# Mutating a nanobody against a Campylobacter curvus fatty-acid–CoA ligase

A phenylalanine on a short, highly charged helix marked the site examined here, with a second helix and flexible-looking loops nearby. The target was a fatty-acid–CoA ligase from Campylobacter curvus, possibly a single domain of it, and the binder was a 118-residue nanobody. No binding was measured; all structures and outcomes were computed.

Target sequence: MEPAFKEVLPDLPKDKKIEIDDLVKFASDSTINKNELFTLVRIFTEQMSIPSKNGDKAPKEAGNYLNFITLVCRHKNVDAKLISYLNNETKKKNPTYVLEIEEYEKRGLDTRKVRK

Starting nanobody: QVQLVESGGGLVRPGGSLRLSCAASGSISSFFSMGWYRQAPGKQRELVARILDGDITSYADSVKGRFTISRDNAKNAVYLQMNSLKPEDTAVYYCNARSKSDPGLEYWGQGTQVTVSS

A model of the two together, with the target as the first chain:
Amino acid sequence: MEPAFKEVLPDLPKDKKIEIDDLVKFASDSTINKNELFTLVRIFTEQMSIPSKNGDKAPKEAGNYLNFITLVCRHKNVDAKLISYLNNETKKKNPTYVLEIEEYEKRGLDTRKVRK
Amino acid sequence: QVQLVESGGGLVRPGGSLRLSCAASGSISSFFSMGWYRQAPGKQRELVARILDGDITSYADSVKGRFTISRDNAKNAVYLQMNSLKPEDTAVYYCNARSKSDPGLEYWGQGTQVTVSS
């Protein structure tokens, strides 16, 4: 655990219903700073789940959840630590979506033209 | 159309307090964000505090623990409580709002002067 990182985290909002469309709008905005972006990721990973697949097929409603991953990964204020956190926590909560999570992360990273 | 009007600025001594208010035409529950920026002479405008829809708050490091942003949807207003003011807090403070339906569309107030001086 990174004590300074975890000990300074703000409490997440508890009484407000934050929808995935709100997170997508925030993550699309270039003025969202590093701390706000991390808070958005915590809301996503702690308070939401990607809608369950119907058989092998993701429902239409899953699209914005997966798009959020791409938007965070291409955001100018993201860093590698937050990308790894988002990847790990999302896969843990949504194990049937591992391939989609990797694909949408890659889309975001490719938009930044970050290659190794 | 949205109009923002700031109030509550003034001259205070170091260690004093001020409460800035921003009255908005229209519903503030329809905003992507509302917040406060400040600009000192010869410096770039900087974010001071912001409240996103869903009550997600954000503060500049230099004001954490001293300033508190809040909003009142019923009064169509956002507030900045500023405590333990320092001379470096001297600036024009601007209310900012961004539309929820089009976050690229920004609204700015005219600004209110805050001067912290002995």

Nanobody residues were numbered sequentially, without an antibody scheme. Mutations always refer to the binder. Each mutant was made from, and compared with, the best design so far, called the reference.

In the starting model, the binder's CDR1 and CDR2 loops met that phenylalanine, Phe26. CDR2 also reached the target helix bearing Glu36, while CDR3 faced the target's Asp22 and Asp29.

## R50Y and R98S

Computationally, the binder carrying R50Y and R98S bound far less favorably than the reference. Arg50 in CDR2 had formed a salt bridge with target Glu36 and hydrogen-bonded to Thr31, including its backbone. Arg98 in CDR3 had engaged target Asp29 and Thr31. Neither tyrosine nor serine could supply a positive charge, which may explain why no reliable pose emerged.

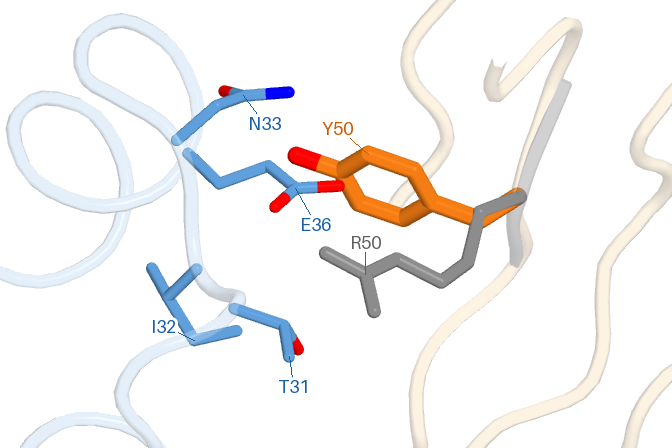
R50Y overlaid on the earlier pose near target Thr31 and Glu36, with the old side chain gray, the new one orange and target residues blue. Each close-up shows one of several predicted models, with close polar atoms joined by dashes; only those that persist from model to model count as bonds in the text.

## L52F and K100H

L52F with K100H was predicted to weaken binding greatly. Leu52 in CDR2 had rested against target Phe26 and Ile32, and Lys100 in CDR3 had paired with target Asp22. The mutant could not be placed confidently. Phenylalanine is bulkier than leucine, and histidine is shorter than lysine and mostly neutral, so either could have been responsible.

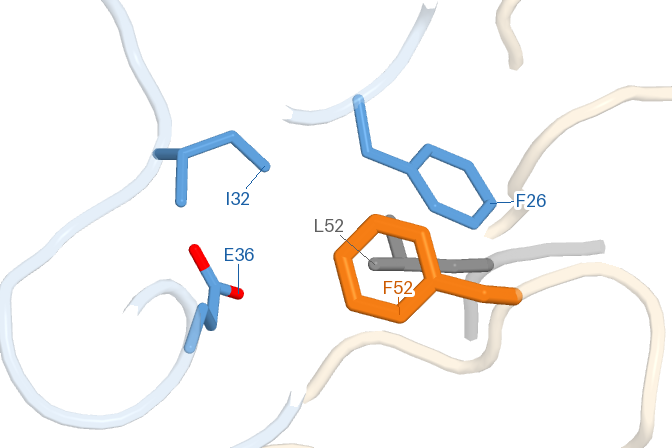
L52F near target Phe26, Ile32 and Glu36.

## F32V and D55V

With F32V and D55V applied, predicted binding was sharply reduced, leaving no dependable pose. Phe32 in CDR1 had covered target Lys25, Phe26, Asp29 and Ile32, while Asp55 in CDR2 lay against target Lys16. Short, β-branched valines may have lacked the reach or backbone preferences these loops needed.

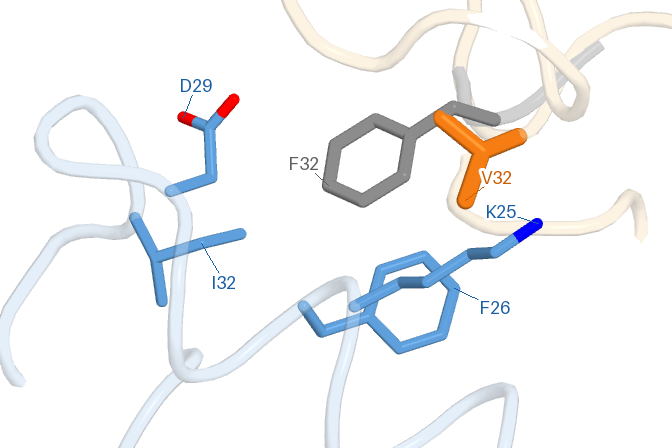
F32V overlaid on the earlier pose near target Lys25, Phe26, Asp29 and Ile32.

## F32L and R50E

The binder carrying F32L and R50E compared unfavorably with the reference in the calculation. It also docked differently: Leu32 met target Gly63, Asn67 and Tyr104, and Glu50 formed a salt bridge with target Arg74. In the original pose, Glu50 would have faced the target's like-charged Glu36, a plausible reason for the move.

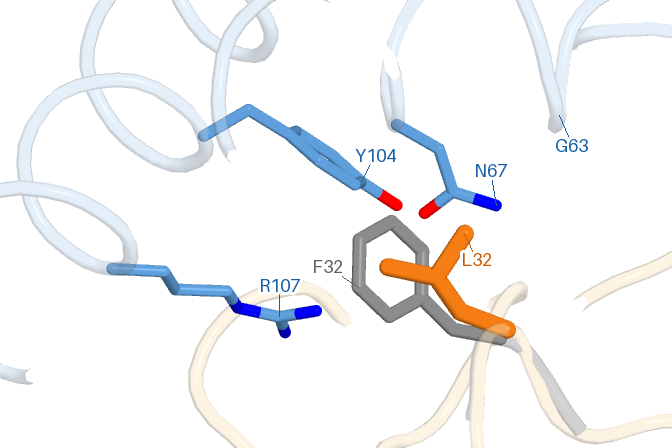
F32L, with the old binder laid onto the new pose, near target Gly63, Asn67, Tyr104 and Arg107.

## I56L and R98A

I56L and R98A together weakened modelled binding severely, and the pose became uncertain. Ile56 in CDR2 had fitted against target Ile18, Thr39 and Ile43. Leucine kept its hydrophobicity but altered its branching, whereas alanine removed the group through which Arg98 had bonded to target Asp29 and Thr31.

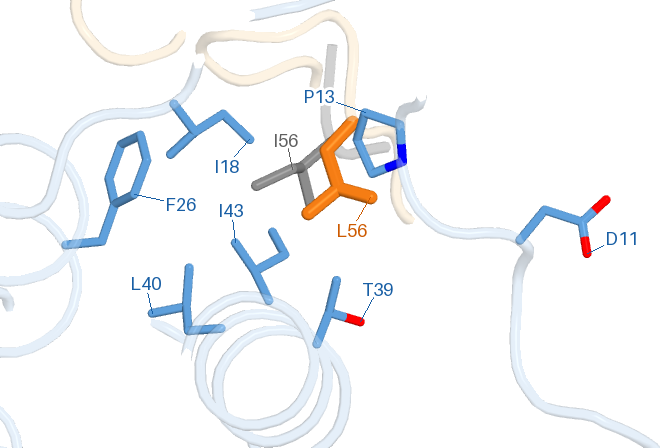
I56L overlaid on the earlier pose near target Ile18, Thr39 and Ile43.

## L52W and S58L

With L52W and S58L in place, binding was expected to fall steeply. No trustworthy complex was obtained. Tryptophan may have been too large for the space Leu52 had occupied beside target Phe26 and Ile32, and leucine could not reproduce the hydrogen bond from Ser58, in CDR2, to target Glu36.

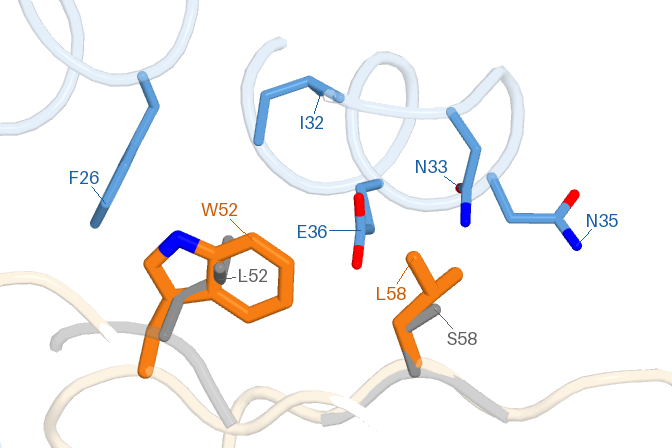
L52W and S58L overlaid on the earlier pose near target Phe26, Ile32 and Glu36.

## D53W and I56K

Computationally, the binder carrying D53W and I56K bound much less well than the reference. Asp53 in CDR2 had sat near the target's like-charged Asp22. Tryptophan removed that repulsion but added considerable bulk, while Lys56 brought a charge to the largely nonpolar patch around target Ile18 and Ile43. Without a convincing pose, neither cost could be inspected.

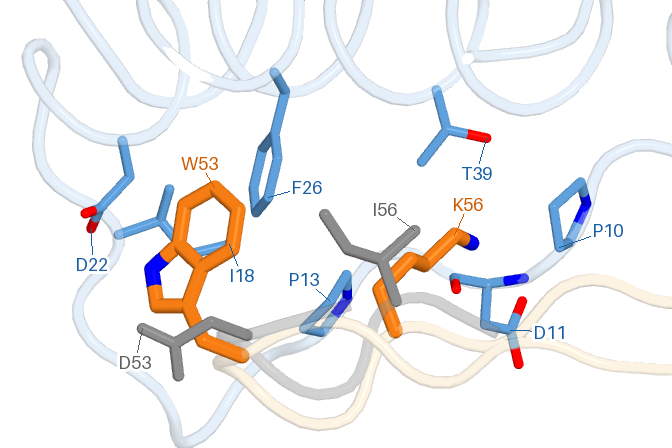
I56K and D53W overlaid on the earlier pose near target Ile18, Asp22, Phe26 and Thr39.

## R98S and K100N

R98S combined with K100N was predicted to weaken binding drastically. Both original CDR3 residues had formed salt bridges, with target Asp29 and Asp22 respectively. Their replacements were short and neutral, and the loss of charge complementarity probably left the binder without a well-defined position.

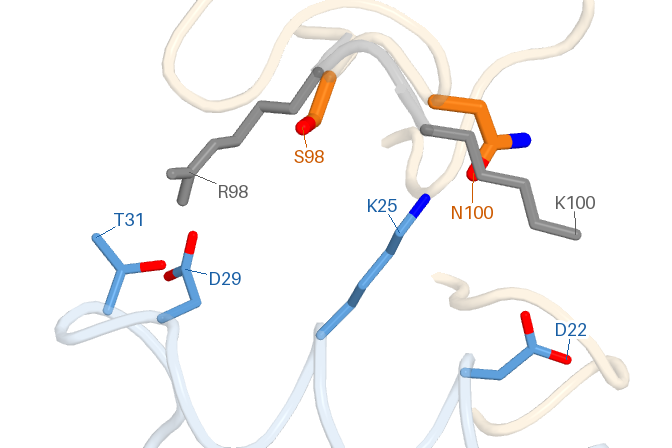
R98S and K100N overlaid on the earlier pose near target Asp22, Lys25, Asp29 and Thr31.

## F32Q and D53V

With F32Q and D53V applied, predicted binding was roughly maintained. Gln32 kept only Phe26 of its predecessor's target partners, while Val53 exchanged the repulsion from target Asp22 for contact with the same ring. Binder Leu52 lost target Ile32, Arg98 lost its bond to target Thr31, and framework Arg71 no longer crowded the like-charged target Lys16. Gains and losses apparently cancelled, and the reference stayed.

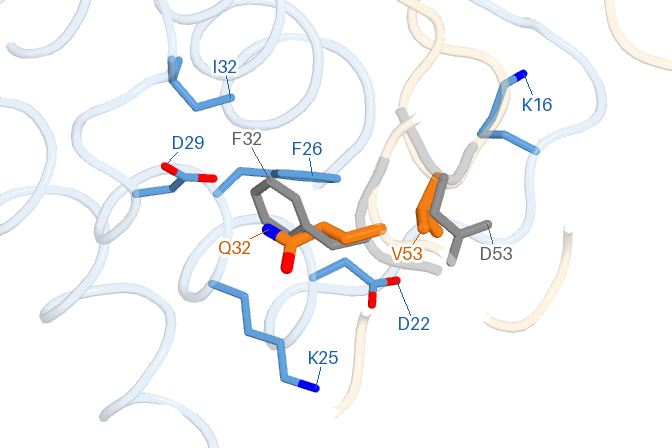
F32Q and D53V near target Asp22, Lys25, Phe26 and Ile32.

## R50Y and D55W

The binder carrying R50Y and D55W fared far worse than the reference in the model, with no credible pose. Tyrosine again displaced the arginine that had bridged target Thr31 and Glu36. Tryptophan also replaced a small acid beside target Lys16, so the decline could not be assigned to position 50 alone.

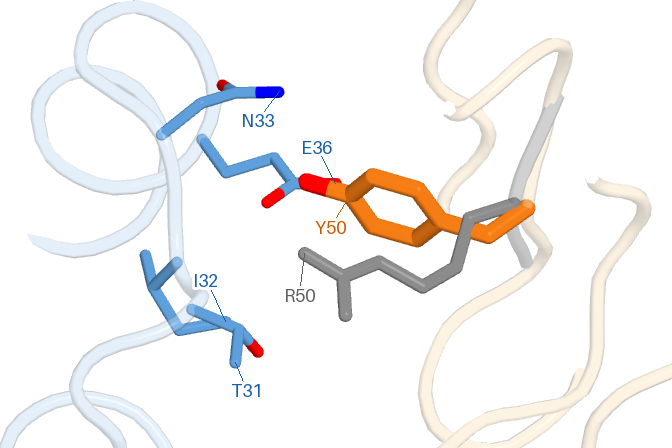
R50Y overlaid on the earlier pose near target Thr31, Ile32, Asn33 and Glu36.

## G54D and S58N

G54D and S58N greatly weakened computed binding and left the docking unresolved. Gly54 in CDR2 had only grazed target Pro13, Lys16 and Ile18, but glycine permits backbone turns that other residues resist. Asparagine, although polar, may not have matched the geometry of Ser58 against target Glu36.

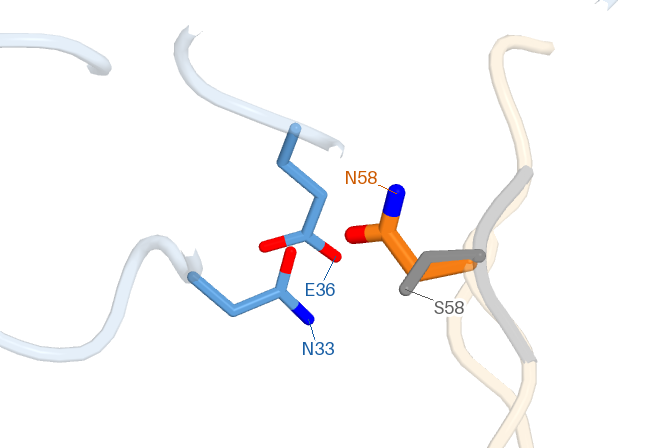
S58N overlaid on the earlier pose near target Asn33 and Glu36.

## F32L and D53L

With F32L and D53L applied, predicted binding was enhanced. Leu32 retained target Lys25 and Phe26 but released Asp29 and Ile32. Leu53 lay against target Asp22 and Phe26, replacing a charge repulsion with packing. This exchange plausibly outweighed the contacts lost between binder Leu52, Ile56 and Arg98 and target Ile32, Ile18 and Thr31, respectively. Both mutations were carried forward in the new reference.

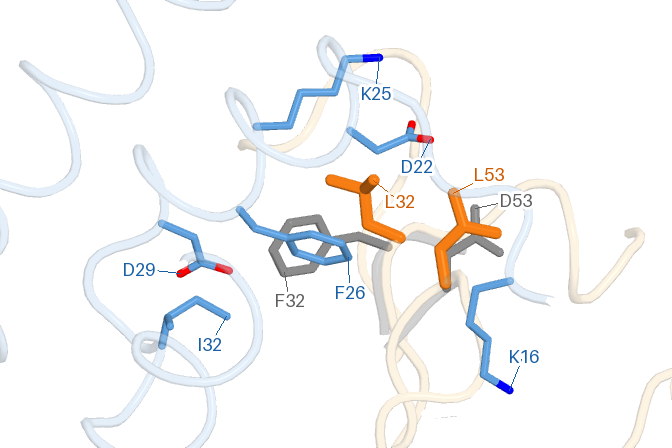
F32L and D53L near target Asp22, Lys25, Phe26 and Ile32.

## S29F and G54I

Computationally, the binder carrying S29F and G54I bound less favorably than the new reference. Position 29 in CDR1 found no steady partner as either serine or phenylalanine. Ile54 reached target Phe26 and Ile56 gained target Glu36, but Leu53 lost target Asp22. Replacing the glycine may have distorted CDR2.

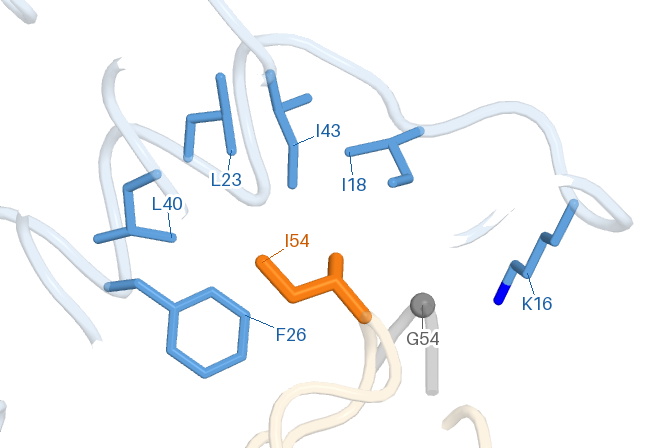
G54I near target Ile18, Leu23, Phe26 and Leu40.

## L52K and K100R

L52K with K100R was expected to weaken binding substantially, and no firm pose was found. Leu52 had packed between target Phe26 and Glu36, where lysine may have been costly to bury despite the nearby acid. Arginine preserved the charge of Lys100, which had paired with target Asp22 and made a backbone hydrogen bond to Lys25.

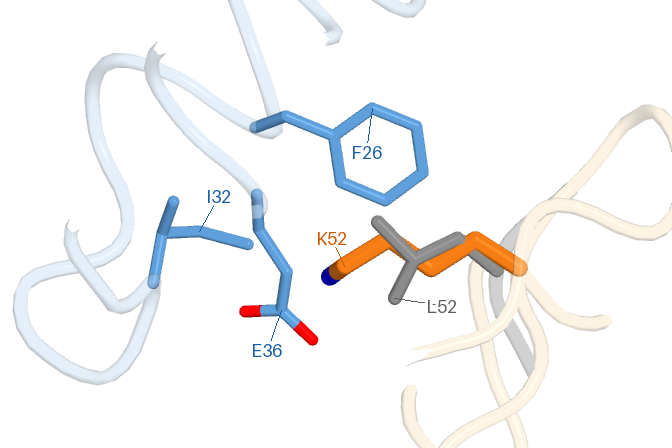
L52K overlaid on the earlier pose near target Phe26, Ile32 and Glu36.

## L52F and L53I

With L52F and L53I introduced, modelled binding was reduced. Phe52 kept target Phe26 and Glu36 and added Ile32, while Ile53 retained target Asp22 and Phe26. These contacts did not explain the decline.

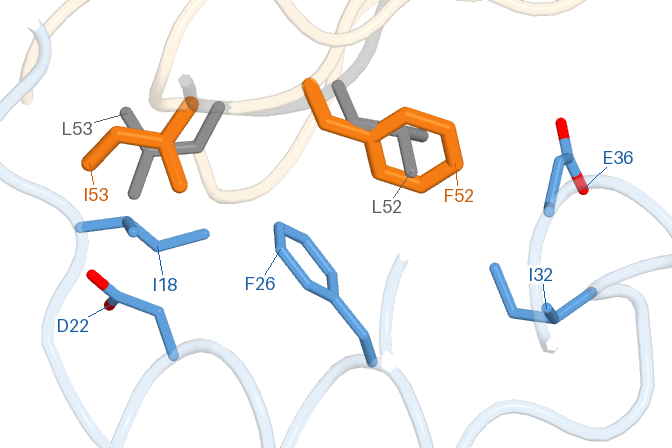
L52F and L53I near target Asp22, Phe26, Ile32 and Glu36.

## L32M and D55S

In the calculation, the binder carrying L32M and D55S bound comparably to the reference. Met32 kept target Phe26 but lost Lys25. Ser55 settled against target Pro13, which Asp55 had only brushed, and Ile56 regained target Ile18. Both positions seemed to allow some variation, but neither mutation was retained.

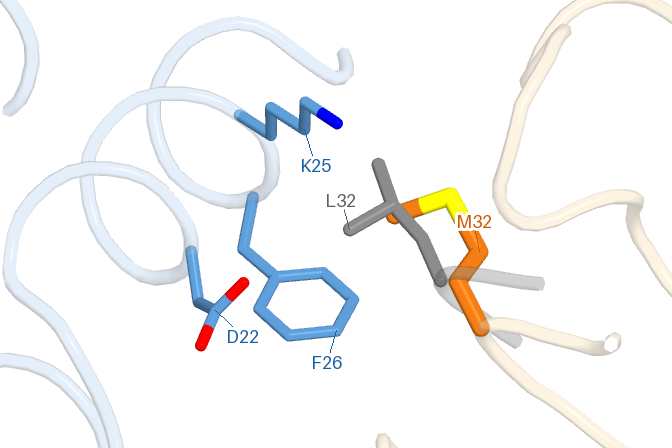
L32M near target Asp22, Lys25 and Phe26.

## S29F and K100R

S29F together with K100R was predicted to strengthen binding greatly, and this mutant became the reference. Phe29 packed against target Lys17, which Ser29 had not reached. Arg100 preserved the interactions with target Asp22 and Lys25 and added a hydrogen bond to the backbone of Lys17; its guanidinium group can serve several acceptors at once. Binder Leu32, Leu53 and Asp55 also gained packing on target Asp22, Ile18 and Pro13, respectively.

Each mutation had appeared in a poorer mutant with a different partner. They may have cooperated at the target's Lys17 loop, or their earlier partners may have masked a benefit.

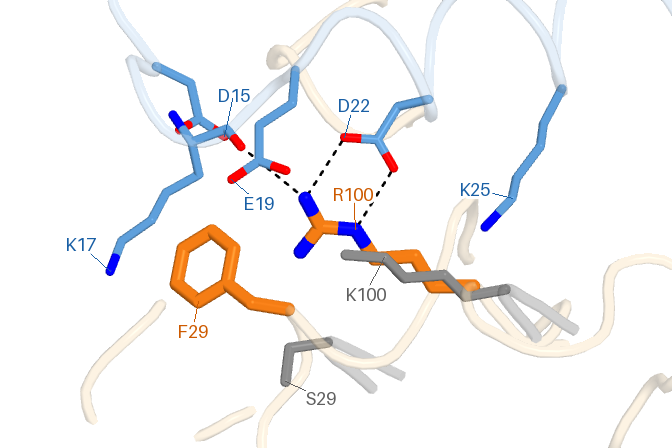
K100R and S29F near target Lys17, Glu19, Asp22 and Lys25.

## I56S and R98M

With I56S and R98M applied, predicted binding was much reduced and the pose was unreliable. Ile56 had spanned target Glu36, Thr39, Leu40 and Ile43, a surface too broad for serine. Arg98 had by then made only marginal contact with target Asp29, although its charge might still have mattered.

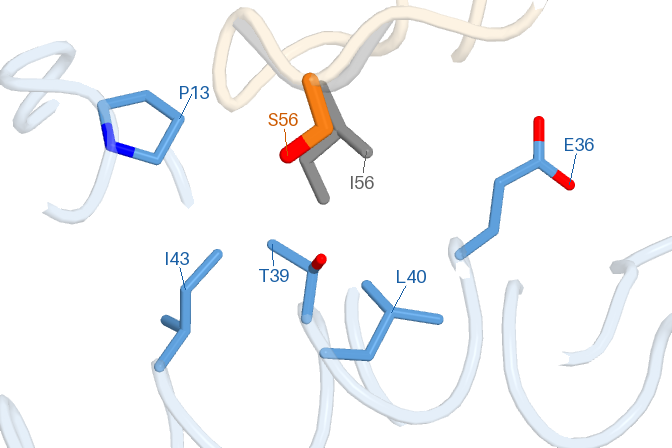
I56S overlaid on the earlier pose near target Glu36, Thr39, Leu40 and Ile43.

## L53Y and G54A

Computationally, the binder carrying L53Y and G54A bound far less favorably than the reference. Tyr53 kept the leucine's partners, target Ile18, Asp22 and Phe26, and Ala54 packed on Ile18. However, binder Phe29, Asp55 and Ile56 lost target Lys17, Pro13 and Glu36, respectively. Added bulk in CDR2 may have shifted the neighboring contacts apart.

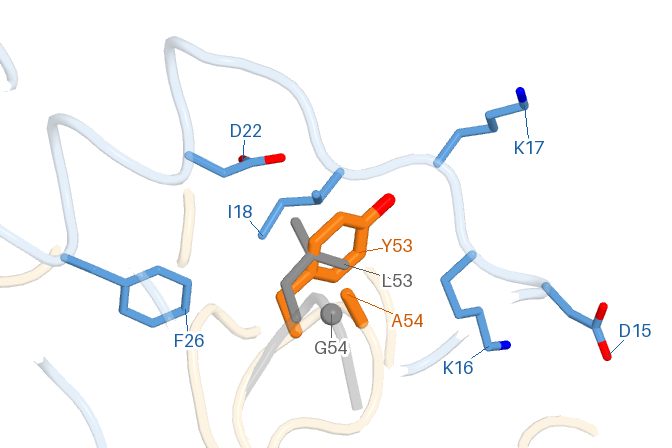
L53Y and G54A near target Lys17, Ile18, Asp22 and Phe26.

## What the target favored

The best design carried S29F, F32L, D53L and K100R. Its interface was modelled confidently, and its predicted binding was far better than that of the starting nanobody.

Final nanobody: QVQLVESGGGLVRPGGSLRLSCAASGSIFSFLSMGWYRQAPGKQRELVARILLGDITSYADSVKGRFTISRDNAKNAVYLQMNSLKPEDTAVYYCNARSRSDPGLEYWGQGTQVTVSS

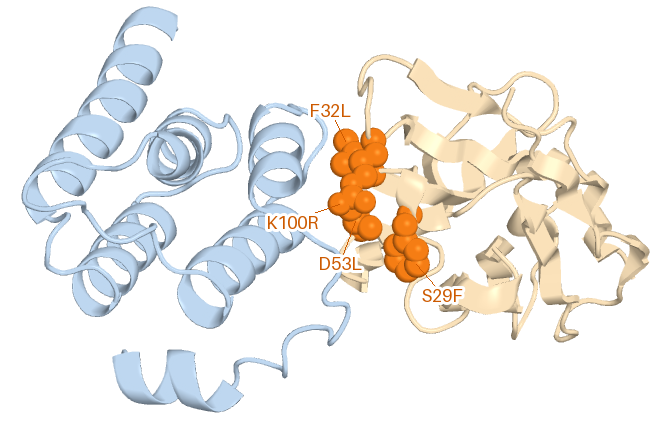
The final complex, with the target pale blue, the binder pale orange and the side chains that differ from the start as orange spheres.

Because mutations came in pairs, preferences at single positions remained inferences. The predictions favored a hydrophobic center, with binder leucines at 32, 52 and 53 around target Phe26 and isoleucine at 56 against target Thr39, Leu40 and Ile43. Position 32 appeared the most tolerant of these.

Around that center, they favored basic and hydrogen-bonding side chains facing the target's acids: Arg50 and Ser58 at Glu36, and Arg100 at Asp22. Binder Phe29 and Arg100 together engaged target Lys17. At the edges, binder Arg71 paired with target Asp15, and binder Asp55 and Pro103 rested on target Pro13 and Lys25.

The predictions argued against an acid at binder position 53, aromatic residues at 52 or 53, lysine at 52, a polar residue at 56 and a neutral one at 100. They also favored leaving Arg50, Gly54, Ser58 and Arg98 intact, since every mutant that replaced one of them was predicted to bind less well.